# Editing an antibody Fv against the endonuclease McrA

The target was the bacterial 5-methylcytosine-specific restriction endonuclease McrA, or a domain of it: MAFTDTIKKEAFSRAKDKCEKCGKQLVWTNHNEGERGAWQAHHKTSVSAGGKDYLSNCMILCLDCHKKTRTYGSH

The starting Fv, numbered sequentially along its heavy (H:) and light (L:) chains, was: VH: EVQLLESGPELVRLGASVKVSCKASGYNFTDGDAYWVKQSHGKSLEWIGYINPYFGTTSYNQKFKGKATLTVDKSSSTAFMHLNSLTSEDSAVYYCARDFVGPTTLELNFYWGQGTSVTVSS VL: DIVMTQAAPSVPVTPGESVSISCRSSKSLVIPGLPIRLYWFLQRPGQSPQLLIYRASNRASGVPDRFSGSGSGTAFTLRISKVEAEDVGVYYCMQDMTIPLTFGGGTKLDVK

This is the structural model for those sequences.
């Protein structure tokens, strides 16, 4: 389904407030386009491919990298 | 059991390069970042940088940009640190380290290699 | 850069007594809703560092309960109750809230 707040908090801390793909500095509270350091949680293995809502399957990505990764994942 | 095994001690000349390896076992290599830390004799620990093994993305301490280059080889579960243009100030013990959080318990684990002594001689 | 300061370079202690080691950060390590980004490591003589405390107060797996961490904001304390001979070494605090990751200068526990 979706990652819990607890998982997202742990993943964000693990990522040291940075996009795990490009290294851009992120802001925990910002999730909307146009906001400084906006980000989303991403499944390494998609739910449709059997991926779980576990911390080990959670990646923290800035919005630009999230969009690019979702585009590749949809293929 | 998680293990980080670093390459052995290095005695190298001024101006040369060295590549330190850190082979990981006992967990999924792409879980967590690989860290490199310098410890000069009688001094504190200095963070050099880390590399995300899934994407290969690096982040460096500004002090070590141009000095250190971090890479990974997923197929061998090994992280590498390359140090160039060595001077006597580069003589130190270099540690690799890894952190990860358990998938359900959220317990943090932080593992260190045994350290690689690099001695730069004239 | 966030500067981590351990004011005491060494602390003498008699086995069986308790000791506290202090660490201060130049900026608050608290982001509301997130774990505190403060760690304590022990480096015993001739060994690699090992994790003692994460998130300021959580004991790492296998660490005896005589080790405890406390503090928030900019001031943090590692407490060791009933010090044992094996506790000798250098204790480091570290923050990973911002890049560069930074360590304190270390506090040597001088067990006598």
């Amino acid at each position: 389904m979706a990652f819990t707040d607890t998982i997202k908090k742990e993943a964000f801390s693990r990522a040291k407030d940075k996009c795990e793909k490009c290294g851009k500095q992120l802001v925990w509270t910002n999730h909307n386009e146009g906001e400084r350091g906006a980000w989303q949680a991403h499944h390494k293995t998609s739910v449709s491919a059997g991926g779980k809502d576990y911390l080990s399957n959670c990646m923290i990505l800035c919005l630009d990298c999230h969009k690019k990764t979702r585009t590749y994942g949809s293929h | 059991e998680v293990q980080l095994l670093e390459s052995g001690p290095e005695l190298v000349r001024l101006g040369a390069s060295v590549k330190v390896s850190c082979k990981a076992s006992g967990y999924n290599f792409t879980d967590g970042d690989a860290y490199w830390v310098k410890q000069s004799h009688g001094k504190s620990l200095e963070w050099i940088g880390y590399i995300n093994p899934y994407f290969g993305t690096t982040s460096y301490n500004q002090k070590f940009k141009g000095k250190a280059t971090l890479t990974v080889d997923k197929s061998s579960s090994t992280a590498f640190m390359h140090l160039n243009s060595l001077t006597s100030e580069d003589s130190a013990v270099y540690y690799c380290a890894r952190d990860f959080v358990g998938p359900t318990t959220l317990e943090l684990n932080f593992y260190w290699g045994q350290g690689t002594s690099v001695t730069v001689s004239s | 850069d966030i500067v981590m300061t351990q004011a005491a370079p060494s602390v003498p202690v008699t086995p069986g007594e308790s000791v506290s080691i202090s660490c201060r950060s130049s900026k608050s390590l608290v982001i509301p809703g997130l774990p505190i980004r403060l760690y304590w490591f022990l480096q015993r003589p001739g060994q690699s560092p090992q994790l003692l405390i994460y998130r300021a107060s959580n004991r790492a797996s296998g660490v005896p309960d005589r080790f405890s961490g406390s503090g928030s904001g900019t001031a943090f304390t590692l407490r060791i109750s009933k010090v044992e001979a094996e506790d000798v070494g250098v204790y480091y605090c570290m923050q990973d809230m911002t890049i560069p990751l930074t360590f304190g200068g270390g506090t040597k526990l001088d067990v006598k």

Every structure and binding outcome here was predicted by computer, and none was measured.

Step 1. H:D99Q replaced an aspartate in CDR-H3 that only grazed the target's K16. Predicted affinity rose, and the edit entered the baseline, the best design so far. The glutamine made marginal contact with target R14 instead. Removing a charge that lacked a firm partner may have helped, but such faint contacts do not explain the gain.

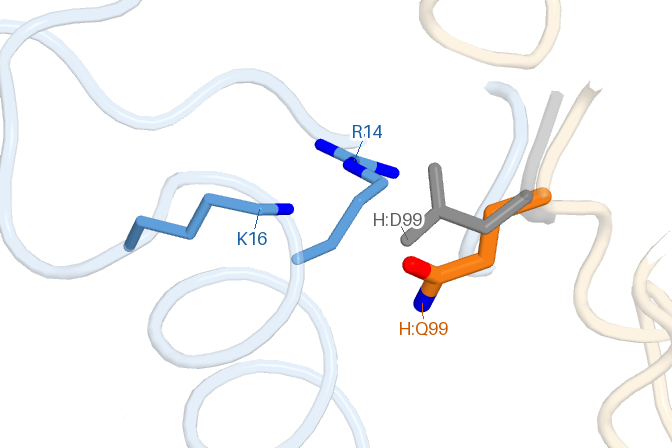
H:D99Q beside target R14 and K16, with the old side chain in gray, the new one in orange and target residues in blue. These views use one predicted model apiece and draw its polar contacts as dashes; the description keeps to bonds found in a majority of the models.

Step 2. H:Y35I + L:D96S changed two neighbors of target K16: the CDR-H1 tyrosine lay against it and hydrogen-bonded to it, while the CDR-L3 aspartate brushed it. Predicted affinity held steady, so neither edit was kept. The isoleucine lost touch with the target, and the serine remained marginal. H:D33 formed a salt bridge with K16 and L:I99 met target K18, which may have compensated.

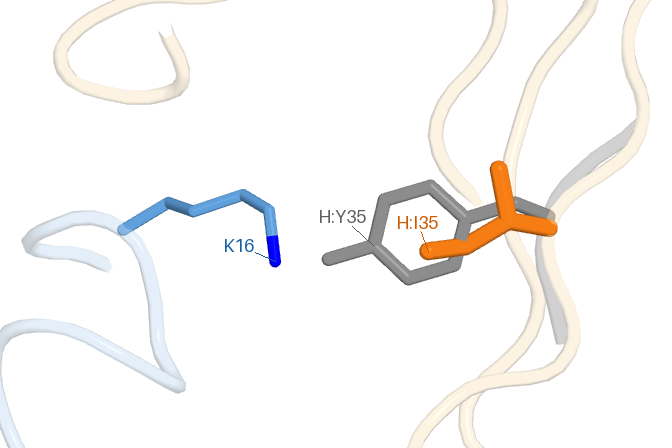
H:Y35I beside target K16.

Step 3. H:Y54S removed a CDR-H2 ring that rested against target K44 and M59. Predicted affinity fell, and the tyrosine stayed. Serine scarcely reached K44, while H:F55 lost target L61 and H:L106 lost target I7. A small polar side chain probably could not cover the methionine and the lysine's hydrocarbon stem as the ring had.

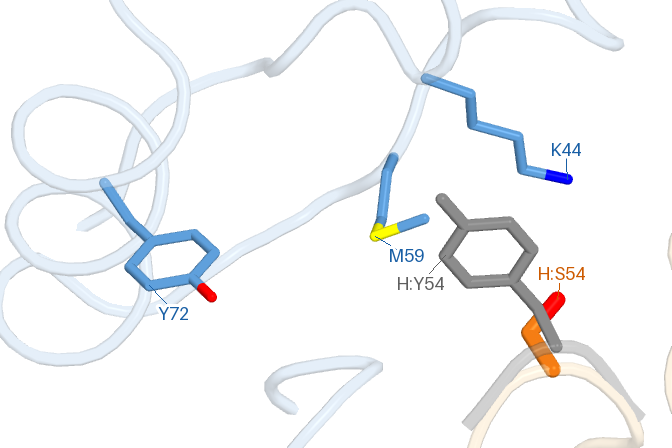
H:Y54S with target K44, M59 and Y72.

Step 4. H:T30V altered a CDR-H1 threonine whose backbone hydrogen-bonded to target K44. There was little change in predicted affinity, and the baseline stood. Valine, similar in size but nonpolar, kept only a glancing contact with K44, suggesting that this hydrogen bond contributed little.

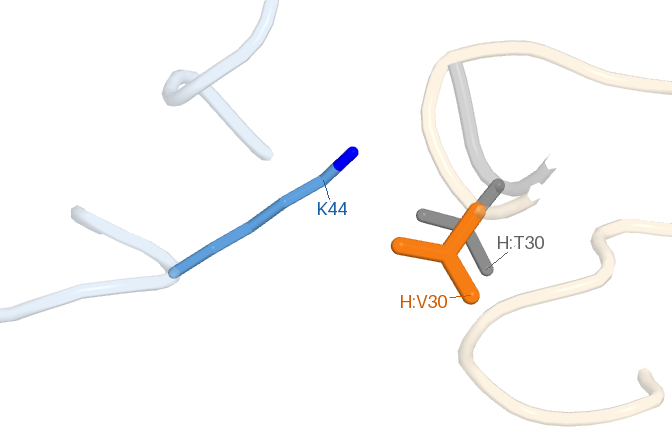
H:T30V next to target K44.

Step 5. H:F55E + L:D96E replaced a CDR-H2 phenylalanine nestled among target E20, K21, M59 and L61, along with the aspartate brushing target K16. The pair lowered predicted affinity and was dropped. H:E55 retained only M59, and H:T30 and H:D31 lost their bonds to target K44, although L:E96 and H:D33 gained salt bridges with K16. An acid on a partly hydrophobic patch near E20 was the likelier problem, but neither edit was tested alone.

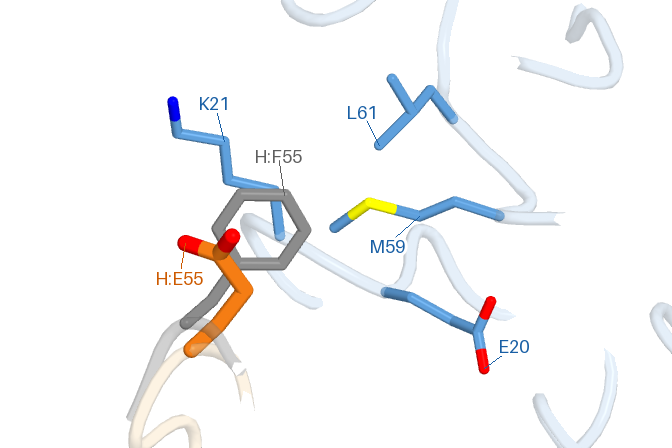
H:F55E among target E20, K21, M59 and L61.

Step 6. H:G102S added a side chain to a CDR-H3 glycine that had no lasting contact with the target. Predicted affinity stayed level, and the baseline kept glycine. The serine found no partner either, so its hydroxyl apparently had nothing to offer the interface.

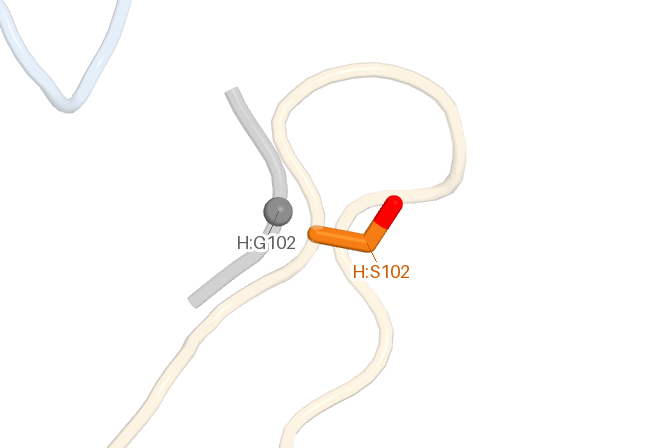
H:G102S, with no target residue near enough to show.

Step 7. L:L34F changed a CDR-L1 leucine that sat against target K9, F12 and W28. Predicted affinity rose, and the edit joined the baseline. Phenylalanine touched the same residues, and its broad ring plausibly fitted the aromatic neighbors better. Elsewhere, H:T30 added a hydrogen bond to target K44 and L:R37 reached target R14, while H:Y35 and L:G33 lost hydrogen bonds, so the effect may not have been purely local.

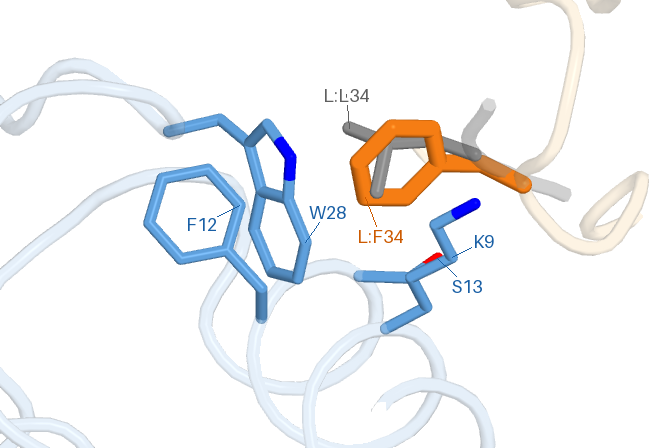
L:L34F with target K9, F12, S13 and W28.

Step 8. H:Y54E + H:V101I exchanged the tyrosine lying on target K44 and a CDR-H3 valine lying on target L55. Together they brought predicted affinity down and were discarded. Isoleucine preserved the L55 contact, but glutamate only skimmed K44 and M59, forming no salt bridge with the lysine. Given step 3, the missing ring was the probable cause, though the isoleucine could have contributed.

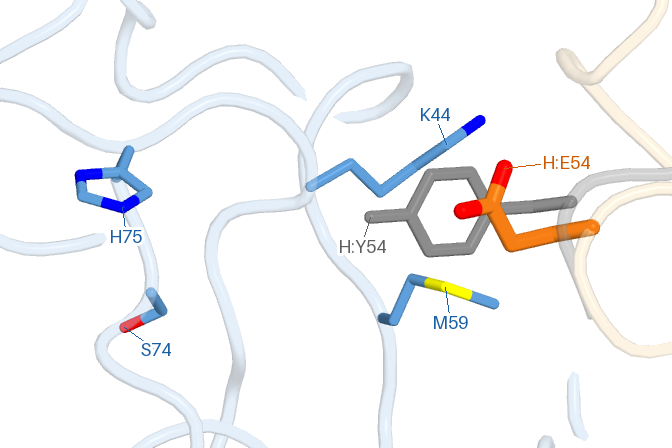
H:Y54E with target K44, M59, S74 and H75.

Step 9. L:I99F put a ring in place of a CDR-L3 isoleucine that leaned on target K16. Predicted affinity barely moved, leaving the baseline as it was. Phenylalanine leaned on the same lysine, L:D96 gained a salt bridge to it, and H:T30 lost a hydrogen bond to target K44. The extra bulk seemed to find no additional surface to cover.

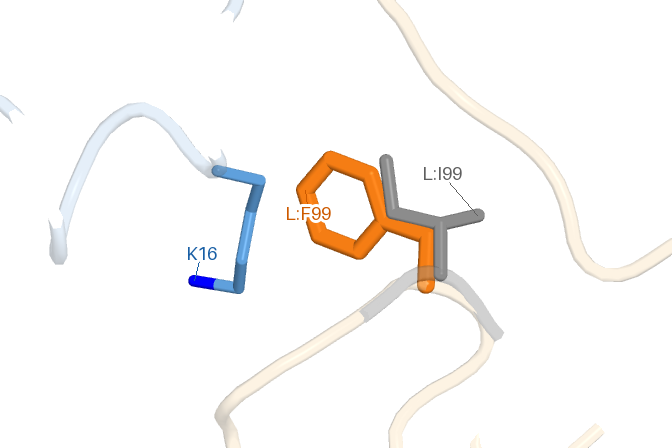
L:I99F beside target K16.

Step 10. H:T57G + H:N109S changed a CDR-H2 threonine that touched target K21 and hydrogen-bonded to the backbone of E20 and K21, plus a CDR-H3 asparagine without consistent target contact. Predicted affinity declined, and both edits were set aside. Neither new residue engaged the target. Losing the threonine's bonds, perhaps with added loop flexibility from glycine, was the simplest explanation, although the edits were not separated.

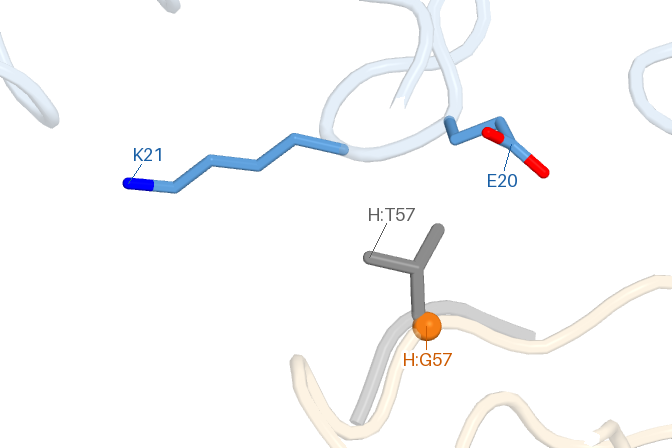
H:T57G with target E20 and K21.

Step 11. H:T30Q lengthened a residue that by now hydrogen-bonded to target K44 through both backbone and side chain. With predicted affinity essentially unchanged, threonine remained. Glutamine kept only the backbone bond, which suggested that the hydroxyl was dispensable.

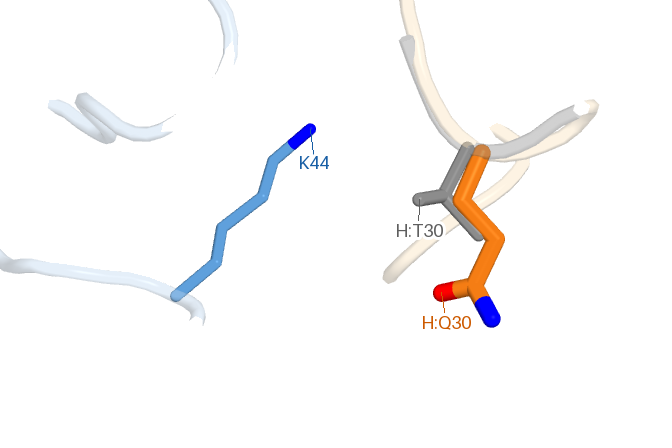
H:T30Q next to target K44.

Step 12. L:D96S, this time alone, replaced the aspartate whose backbone now hydrogen-bonded to target K16. Predicted affinity fell, so the aspartate was retained. Serine only grazed target S13 and K16, and L:R37 came away from target R14. A negative charge near K16 probably helped this baseline. The same edit may have been cushioned in step 2, where H:D33 paired with that lysine.

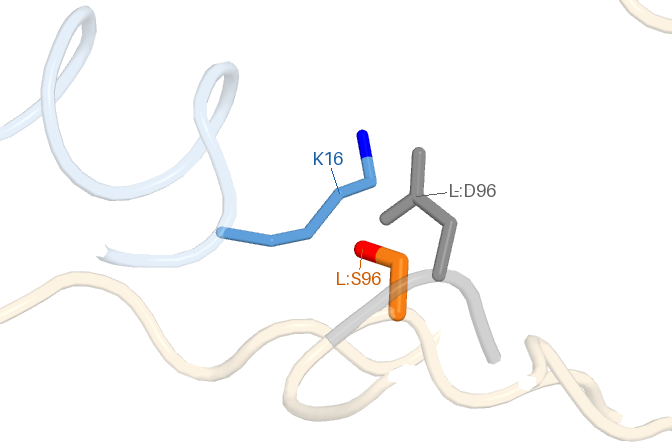
L:D96S beside target K16.

Step 13. H:Y54E + L:F34L replaced the tyrosine on target K44 and the phenylalanine on target K9, F12 and W28. Predicted affinity fell sharply, and the baseline was kept. Leucine held the same partners, but glutamate made no stable contact, and the bonds from H:T30 and H:D31 to K44 disappeared. In light of steps 3 and 7, giving up rings on separate patches probably compounded the loss.

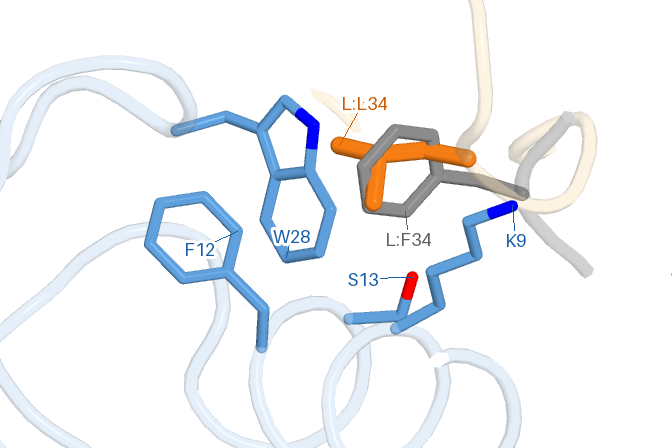
L:F34L with target K9, F12, S13 and W28.

Step 14. H:N52D + H:P103T altered a CDR-H2 asparagine at the fringe of target E20 and M59, and a CDR-H3 proline resting on the target's Y54. Predicted affinity was about the same, and neither edit was adopted. Both replacements kept their predecessors' contacts. H:D31 lost its salt bridge to target K44 while L:D96 gained one to target K16, shifts that may have balanced out.

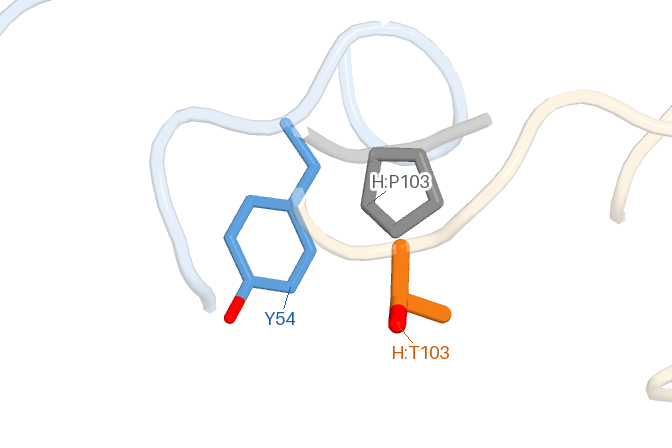
H:P103T beside target Y54.

Step 15. H:Y54F + H:F55W swapped the adjacent CDR-H2 rings, the first on target K44 and the second on target E20, K21, M59 and L61. The swap left predicted affinity level and was not carried forward. H:F54 covered K44 and M59, while H:W55 covered K21, M59 and target T69. This patch appeared to accept different aromatic shapes and to have no need of the tyrosine hydroxyl.

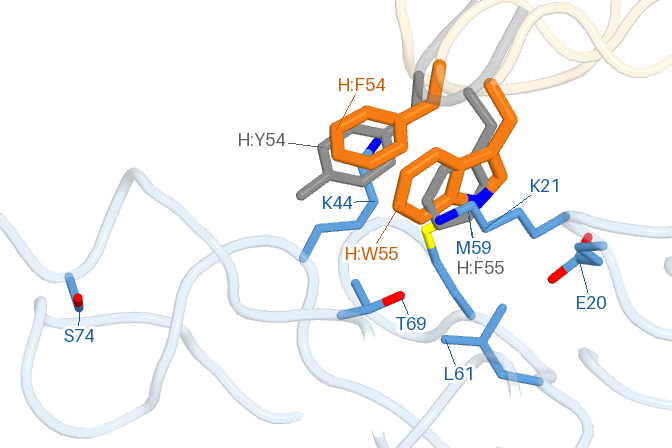
H:Y54F + H:F55W with target residues including K21, K44, M59, L61 and T69.

Step 16. H:F100N + H:P103D changed two CDR-H3 residues, a phenylalanine with no persistent target contact and the proline on target Y54. Predicted affinity rose, and both entered the baseline. Aspartate stayed against Y54, and asparagine lightly touched target R14, L55 and S56. The backbone of H:G102 now hydrogen-bonded to S56, that of H:T105 bonded to the L55 backbone, and H:L106 reached target T6. Meanwhile H:V101 left L55 and H:D31 lost its salt bridge. The loop seemed to have settled into a better fit, though neither edit could be credited alone.

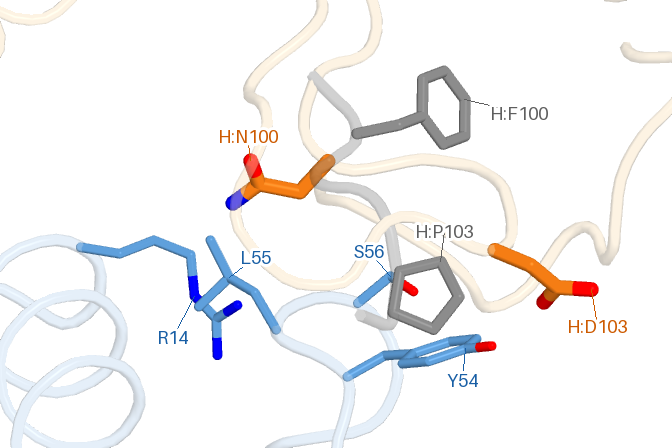
H:F100N + H:P103D with target R14, Y54, L55 and S56, the old binder overlaid on the new pose.

Step 17. L:I31V shortened a CDR-L1 isoleucine that had no regular contact with the target. No real shift in predicted affinity followed, and isoleucine stayed. Valine was equally uninvolved, so the missing carbon presumably mattered little.

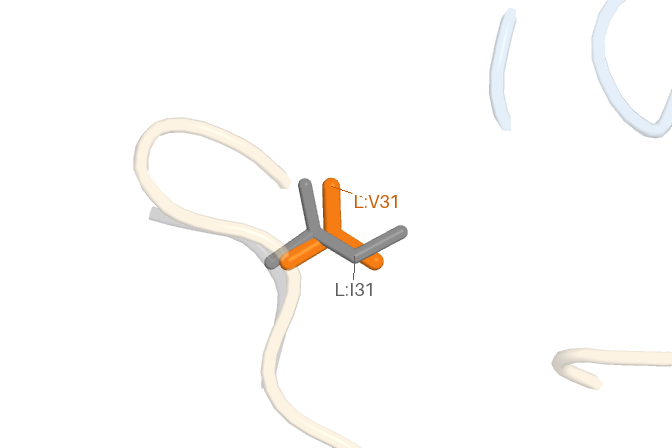
L:I31V, with no target residue close enough to draw.

Step 18. L:F34L, on its own, returned leucine to the position facing target K9, F12 and W28. Predicted affinity dropped, and the baseline kept phenylalanine. Leucine touched the same residues, but the backbone bonds from H:G102 and H:T105 vanished as some earlier contacts returned. The ring likely filled this patch better and may also have steadied the pose that CDR-H3 relied on.

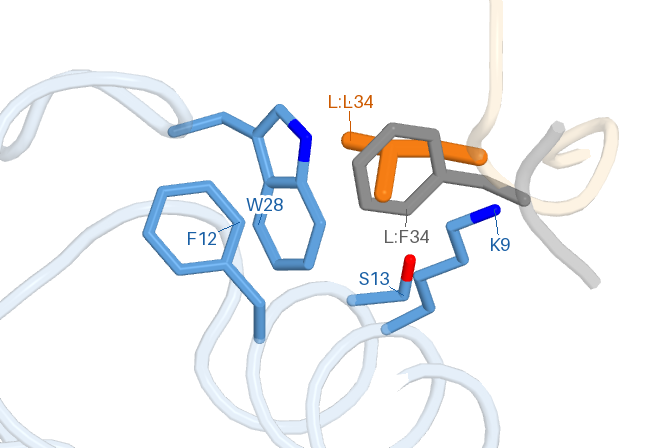
L:F34L among target K9, F12, S13 and W28.

The best design was the baseline from step 16, carrying H:D99Q + H:F100N + H:P103D + L:L34F: VH: EVQLLESGPELVRLGASVKVSCKASGYNFTDGDAYWVKQSHGKSLEWIGYINPYFGTTSYNQKFKGKATLTVDKSSSTAFMHLNSLTSEDSAVYYCARQNVGDTTLELNFYWGQGTSVTVSS VL: DIVMTQAAPSVPVTPGESVSISCRSSKSLVIPGFPIRLYWFLQRPGQSPQLLIYRASNRASGVPDRFSGSGSGTAFTLRISKVEAEDVGVYYCMQDMTIPLTFGGGTKLDVK

Its predicted affinity was far above that of the starting Fv, although its interface was modelled with only moderate confidence.

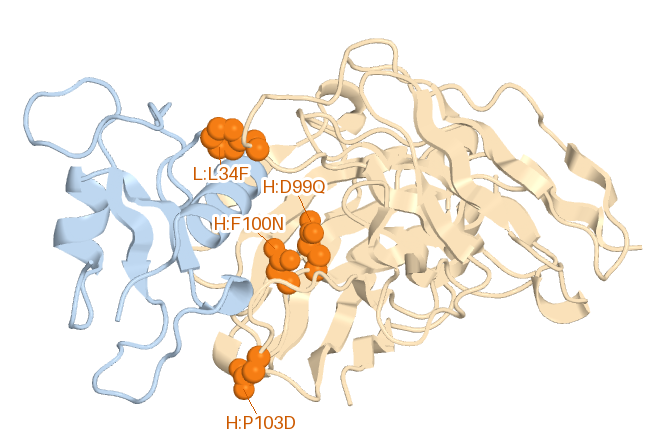
The whole final complex, with the target in pale blue, the binder in pale orange and side chains that differ from the start as orange spheres.

Against McrA, the predictions favored aromatic rings on two patches. At L:34, facing target K9, F12 and W28, phenylalanine beat leucine in both directions of the swap. At H:54 and H:55, around target K44, M59 and L61, another aromatic pair was tolerated, whereas every design with serine or glutamate there lost predicted affinity.

Among polar contacts, the predictions favored keeping the acid L:D96 near target K16, and probably H:T57, whose hydroxyl could bond to the target backbone at E20 and K21. In CDR-H3 they preferred neutral glutamine to aspartate at H:99, and the polar pair H:N100 and H:D103, with which the loop's backbone bonded to target L55 and S56.

Side-chain changes at H:30, H:102, L:31 and L:99 made little predicted difference. The moves to avoid were shrinking the interface rings and trading them for acids, even where a target lysine lay nearby.